Changing a minibinder against a Pirellulaceae carboxypeptidase regulatory-like domain

The target is a carboxypeptidase regulatory-like domain-containing protein from Pirellulaceae.

Target sequence: MLAGCEEAKPGLKGVQGKVTVDGQPAPEGSQVSFNLVGGSYSFTTRTSATGEYSYLPPPQAPLEAGEYEVAVLPPPSQTTTDETGLSIEVKTKGAPKNYGKFSDPKSSGIKATLGGEVITLDIAVET

Starting binder, the first reference: SFEVDRLLRRELPELSEREFEAFLDFFRYVTEPNGLKIRTENDVKWFVKNNRGPIDAFLRAVRAQ

This is the structural model for those sequences.
């Protein structure tokens, strides 16, 4: 019989948000890469069918605190399995494999400071 | 799933049994609530390659216990 006073979970760390590509939700599985400036630490997550993403790590392995450069890439290349169980890569003829400057963390223009409480970062990719 | 666990074991052969069991808990913690669907061999390889930092940080914490 408790209405609305249940435990809000304090102290979630990480990042969440939405990605759009030309004003539309990013394709499901689009990669969102976070790259720590001045180090080699990075992590990557993928968007849902609605373009939403999140990365909320366990307390045992918190994000490294700092400034991150962000990149967005299309979903990874698909592979299919032929009838013998061999994996083959499916390529789309002539299609670009990235979102231009947005697919390189150094050129995307997207930055976030992480390591404190969870933040929301919405990303608009234009092609 | 059982197949994903087997694929993860193959990608992280250096882990002891204890470390791998702990890693599976980390893997589920990170992927299930975040909606990150890891289902195929390519997904597993992608996950390990692209999240090495968090994986290494978690393993350091496990090894310090």

All structures and binding outcomes here are computed predictions, with no experimental measurements behind them.

Mutant 1. With Lys45 to Arg and Ala57 to Lys, the binder is predicted to outperform the reference. Both sit in helix 3, and neither original residue makes steady contact. Arg45 still makes none, but Lys57 reaches a target loop, packing against Ala61 and Pro62, hydrogen bonding to the Pro62 backbone and forming a salt bridge with Glu64. That makes lysine the likelier contributor. Both changes are kept in the new reference.

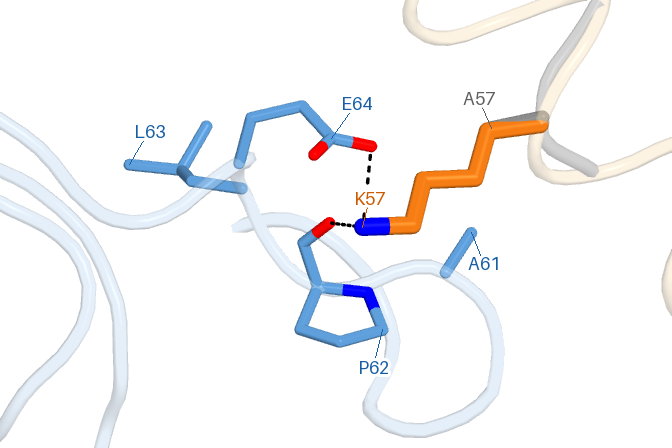
Ala57 to Lys beside target Ala61, Pro62 and Glu64, with the old side chain gray, the new one orange and target residues blue. Here and below, any dashes link polar atoms that lie close in one sampled model; the text counts only contacts that most of the models share.

Mutant 2. The variant with Asn51 to Asp and Lys57 to Gln is predicted to bind far worse. Gln57 keeps the hydrogen bond to target Pro62 but cannot supply the Glu64 salt bridge. Asp51, in helix 3, still bonds to the target's Thr44 backbone, though it brings a negative charge into the interface. Either charge change could be responsible.

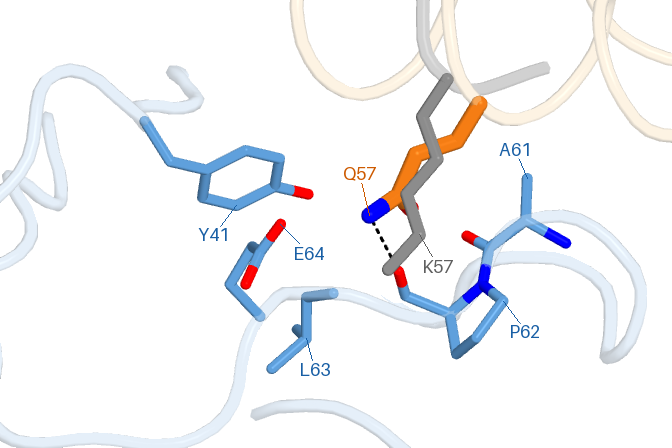
Lys57 to Gln, with target Ala61, Pro62 and Glu64.

Mutant 3. Predicted binding with Asp43 to Trp and Ala61 to Phe: much worsened. Both are in helix 3, where Asp43 forms a salt bridge with target Arg46 and the binder's Ala61 only grazes target Gln60. No reliable bound structure emerges, so I can only suspect the lost charge pair or the added bulk.

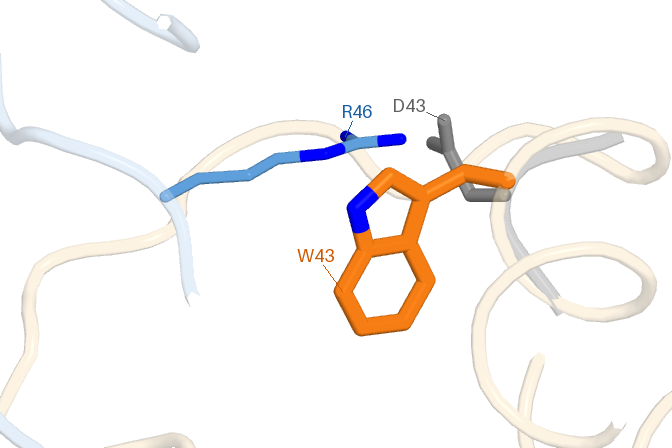
Asp43 to Trp, overlaid on the reference pose near target Arg46.

Mutant 4. Asn51 to Asp with Phe58 to Arg is expected to reduce affinity sharply, and the binder's placement becomes uncertain. In the reference, Phe58 of helix 3 rests against target Pro58, Gln60 and Ala61, a largely nonpolar patch that probably suits a ring better than a charge. However, Asp51 also appears in mutant 2, so arginine cannot take all the blame.

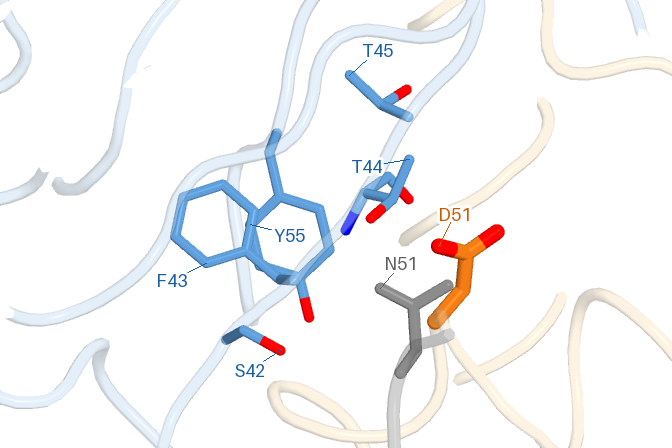
Asn51 to Asp, overlaid on the reference pose near target Phe43, Thr44 and Tyr55.

Mutant 5. Given Phe26 to Val and Asn50 to Glu, the modelled binder underperforms the reference. Val26, in helix 2, keeps the contact with target Pro58 and adds target Ala61. In helix 3, Asn50 packs on target Thr44 and shares a backbone hydrogen bond with it, whereas Glu50 only brushes that strand. The binder's Pro54 and Lys57 also lose some packing, suggesting that helix 3 sits less snugly.

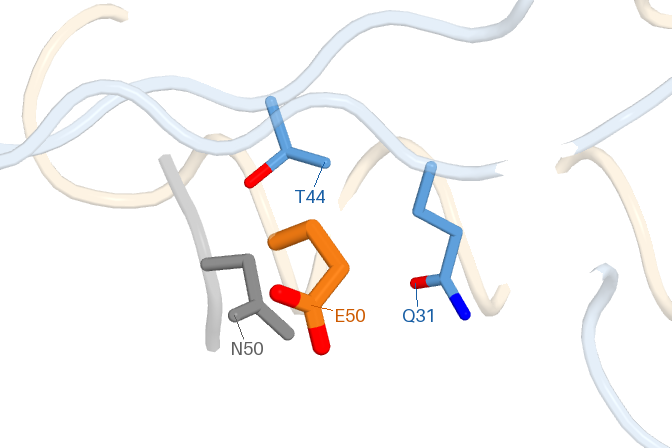
Asn50 to Glu, with target Gln31 and Thr44.

Mutant 6. For Asn34 to Ile plus Asp43 to Thr, computed binding is worse. Ile34, in helix 2, trades a hydrogen bond to target Ser54 for packing against target Arg46, Tyr53 and Ser54. Neutral Thr43 hardly reaches Arg46, and the salt bridge is gone. The extra packing apparently does not pay for the lost polar interactions.

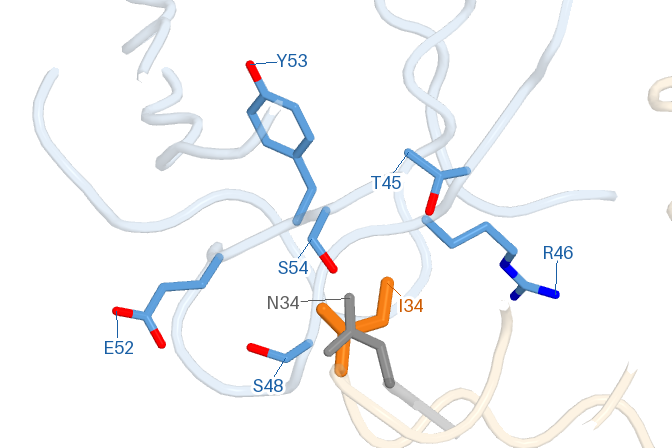
Asn34 to Ile, with target Arg46, Tyr53 and Ser54.

Mutant 7. The predicted verdict on Ile38 to Leu with Pro54 to Asn: greatly worsened. Loop residue 38 only skims target Arg46 either way. Pro54, in helix 3, nestles against target Tyr41, Phe43 and Tyr55. Asn54 hydrogen bonds to both tyrosines but keeps packing only with Tyr41. I infer that this aromatic cluster prefers proline's compact, nonpolar ring to hydrogen bonds.

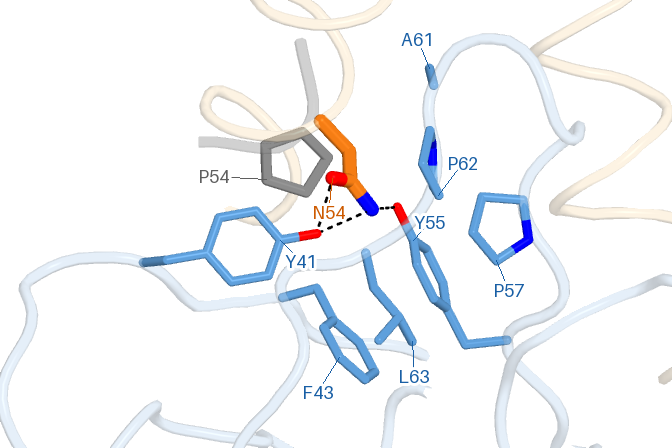
Pro54 to Asn, with target Tyr41, Phe43 and Tyr55.

Mutant 8. Phe26 to Tyr with Asn34 to Phe is predicted to reduce affinity. Tyr26 stays against target Pro58 and adds a hydrogen bond to target Tyr55. Phe34 lies against target Ser54 and Leu56 but cannot hydrogen bond to the serine. Mutant 6 gives up that same bond, which hints at its value, although neither mutant isolates it.

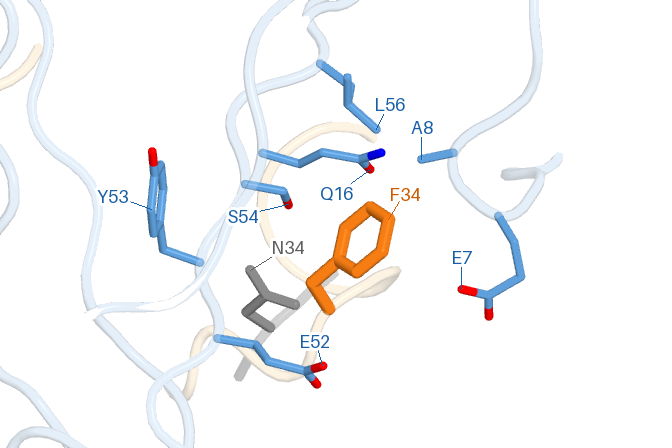
Asn34 to Phe, with target Tyr53, Ser54 and Leu56.

Mutant 9. With Asn50 to Gln and Phe58 to Tyr, the binder is expected to perform like the reference. Gln50 still packs against and hydrogen bonds to target Thr44, and Tyr58 covers the same target Pro58, Gln60 and Ala61 as phenylalanine. Retaining an amide and an aromatic ring seems sufficient. The reference stays.

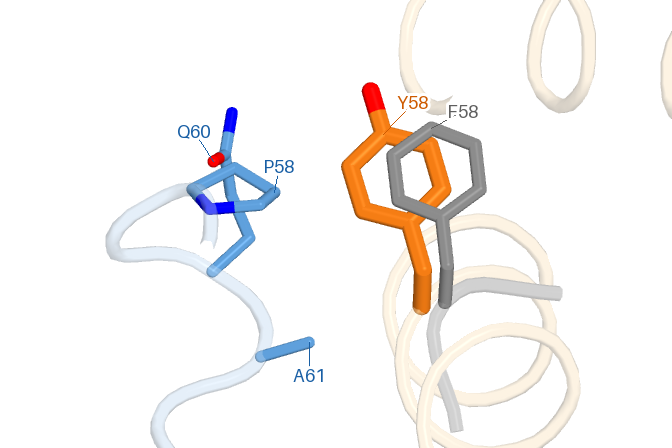
Phe58 to Tyr, with target Pro58, Gln60 and Ala61.

Mutant 10. The variant carrying Asp43 to Gln and Pro54 to Leu is judged far worse in predicted binding, with no trustworthy pose. Glutamine lacks the charge to pair with target Arg46. Leucine is nonpolar but larger than proline, and may not fit against the target's aromatic cluster. The effects cannot be separated.

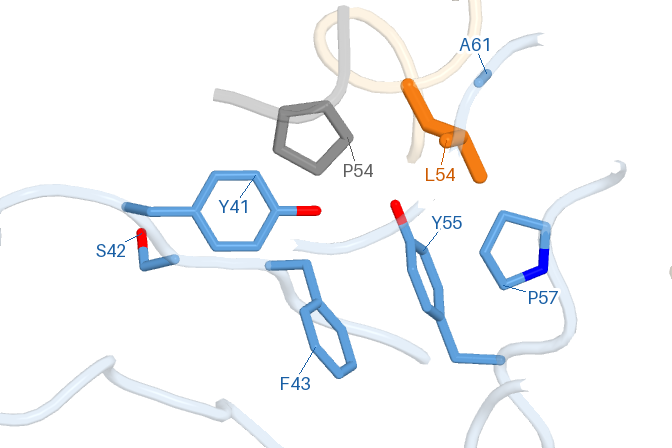
Pro54 to Leu, with target Tyr41, Phe43 and Tyr55.

Mutant 11. Computed binding for Val30 to Glu with Ala61 to Ser: much worsened. The binder's residue 61 remains marginal, just brushing target Gln60. Glu30, in helix 2, keeps valine's contact with target Tyr55 and adds a hydrogen bond, but the binder's Tyr29, Pro54 and Phe58 each lose packing. A carboxylate beside this hydrophobic surface probably costs more than the bond returns.

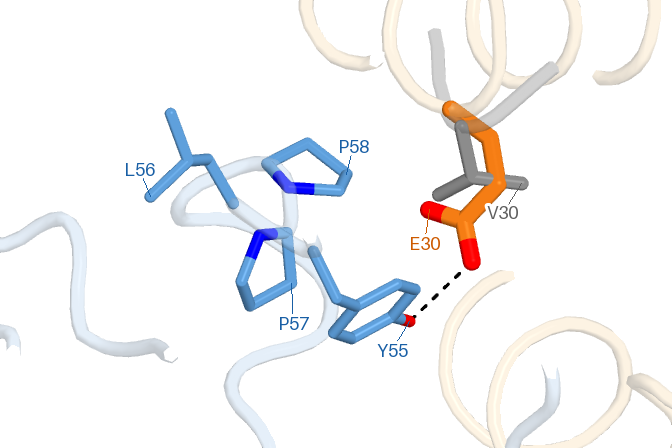
Val30 to Glu, with target Tyr55, Pro57 and Pro58.

Mutant 12. Asn34 to Arg with Trp46 to Ser is predicted to cut affinity severely, and no dependable complex is modelled. Trp46, in helix 3, spreads across target Gln31, Thr44, Thr45 and Arg46 and hydrogen bonds to Gln31. Serine is far too small to cover that surface. This is my main suspect, though Arg34 also replaces the partner of target Ser54.

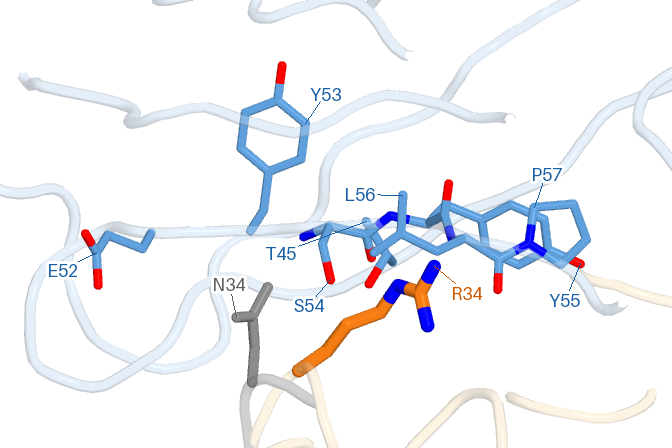
Asn34 to Arg, overlaid on the reference pose near target Ser54, Tyr55 and Leu56.

Mutant 13. With Leu36 to Ile and Asp43 to Phe, the binder is predicted to underperform the reference by a wide margin. Both original residues engage target Arg46, Leu36 by packing from a loop and Asp43 by charge. There is no credible pose to inspect, but losing the acid looks more disruptive than exchanging leucine for its isomer.

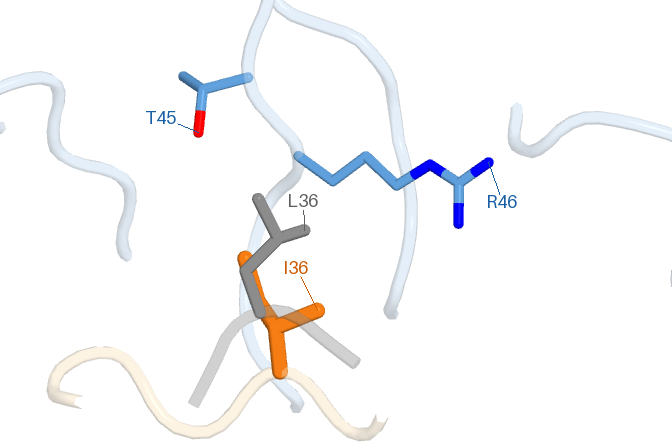
Leu36 to Ile, overlaid on the reference pose near target Thr45 and Arg46.

Mutant 14. For Ala22 to Glu plus Gly53 to Ser, predicted binding is better. Residue 22, in helix 2, has no steady target contact before or after. In helix 3, Gly53 hardly meets the target, while Ser53 packs against its Tyr41 and hydrogen bonds to its Ser42 backbone. That plausibly outweighs some packing lost by the binder's Asn50 and Phe58. Both changes join the reference.

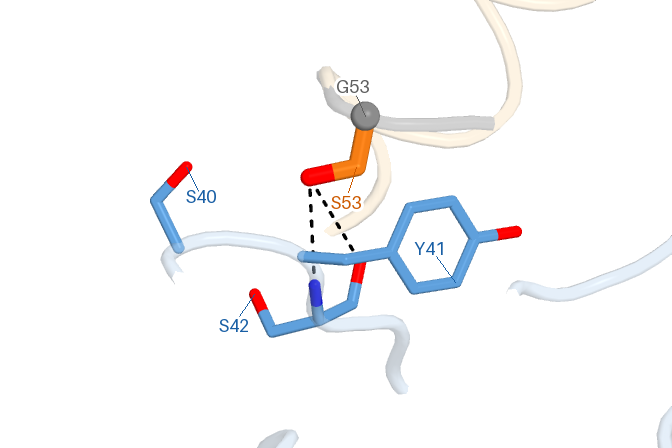
Gly53 to Ser, with target Ser40, Tyr41 and Ser42.

Mutant 15. The modelled verdict on Pro33 to Ile with Asn51 to Leu: improved. Pro33 has no steady contact, whereas Ile33 reaches target Leu56 and may also suit helix 2 better. Leu51 gives up the hydrogen bond to target Thr44 and packs against target Tyr55. The binder's Val30 shifts from Tyr55 to target Pro58, and its Asn34 gains a bond to the Tyr55 backbone. Better hydrophobic coverage is a reasonable explanation, and both changes are carried forward.

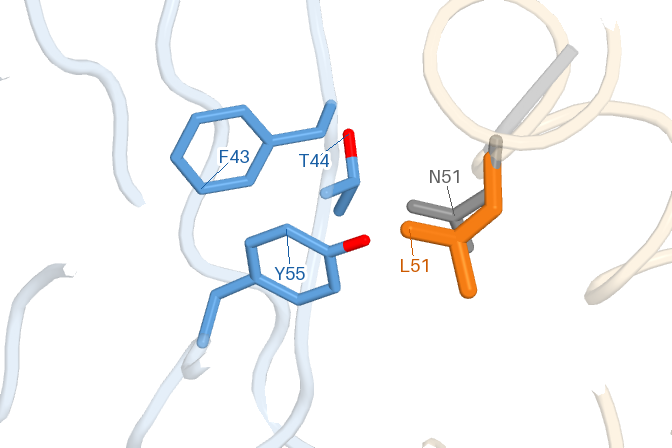
Asn51 to Leu, with target Phe43, Thr44 and Tyr55.

Mutant 16. Tyr29 to Met with Val30 to Ile is expected to be affinity-neutral. Both helix 2 positions keep touching target Pro58, and Ile30 also reaches target Tyr55. Other contacts come and go, including lost packing between the binder's Phe58 and target Ala61. This surface seems to accept different hydrophobic shapes. The reference is unchanged.

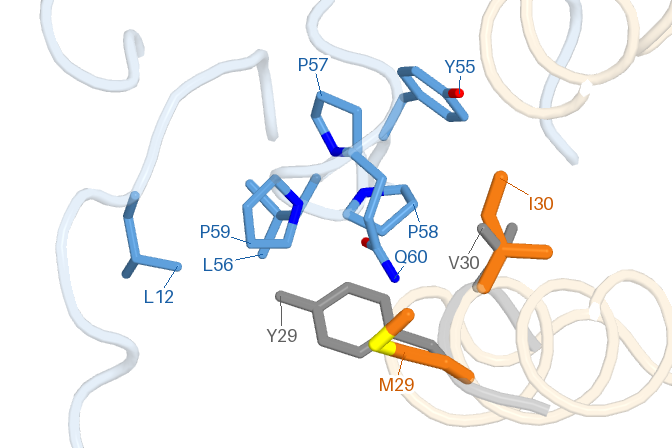
Tyr29 to Met and Val30 to Ile, with target Tyr55, Pro57 and Pro58.

Mutant 17. With Tyr29 to Trp and Ser53 to Tyr, the binder is predicted to perform like the reference. Trp29 extends across target Pro57, Pro58 and Pro59 and hydrogen bonds to the target's Leu56 backbone. Tyr53 packs against target Ser40 and Tyr41, bonding to the backbone of Ser40 instead of Ser42. The contacts do not explain why this extra coverage brings no gain. Neither change is kept.

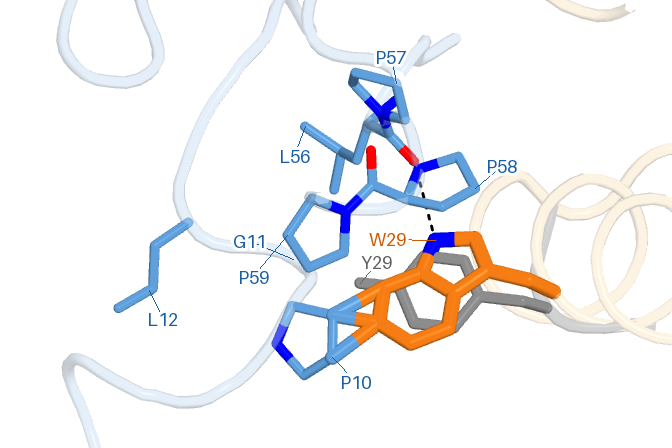
Tyr29 to Trp, with target Leu56, Pro57, Pro58 and Pro59.

The best design is mutant 15, predicted to bind far better than the start, with a confidently modelled interface. It carries Ala22 to Glu, Pro33 to Ile, Lys45 to Arg, Asn51 to Leu, Gly53 to Ser and Ala57 to Lys.

Final sequence: SFEVDRLLRRELPELSEREFEEFLDFFRYVTEINGLKIRTENDVRWFVKNLRSPIDKFLRAVRAQ

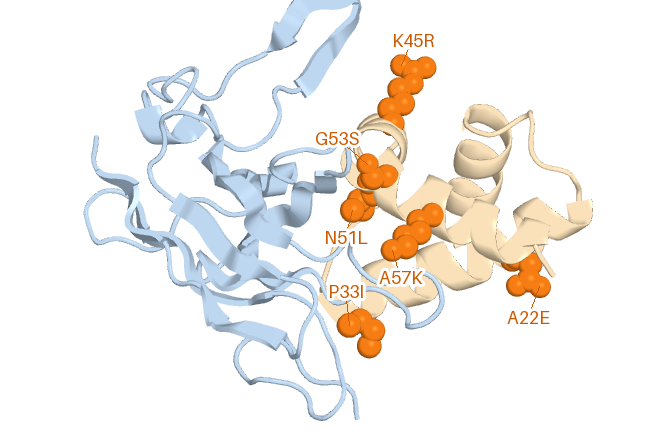
The final complex, with the target pale blue, the binder pale orange and side chains that differ from the start as orange spheres.

So what does this target want? The changes all come in pairs, so preferences at single positions are inferences. The predictions favor a hydrophobic center: binder Pro54 against the target's aromatic cluster, Leu51 on target Tyr55, Ile33 on target Leu56, and Trp46 across target Thr44 to Arg46. The target's proline-rich loop suits nonpolar or aromatic side chains at binder positions 26, 29, 30 and 58, with some freedom at the last three.

Around that center, they favor binder Asp43 paired with target Arg46 and binder Lys57 with target Glu64. Binder Lys37 also pairs with target Glu28, though it is never varied. Hydrogen bonds come from Asn34 to target Ser54 and the adjacent backbone, from an amide residue at 50 to target Thr44, and from serine or tyrosine at 53 to the backbone around target Tyr41.

The predictions argue against removing the charges at binder positions 43 and 57, replacing Asn34 or Pro54, shrinking Trp46, or introducing acids at 30, 50 or 51 or arginine at 58. Extra hydrogen bonds or packing are not enough on their own, especially when they cost an existing salt bridge or a close nonpolar fit.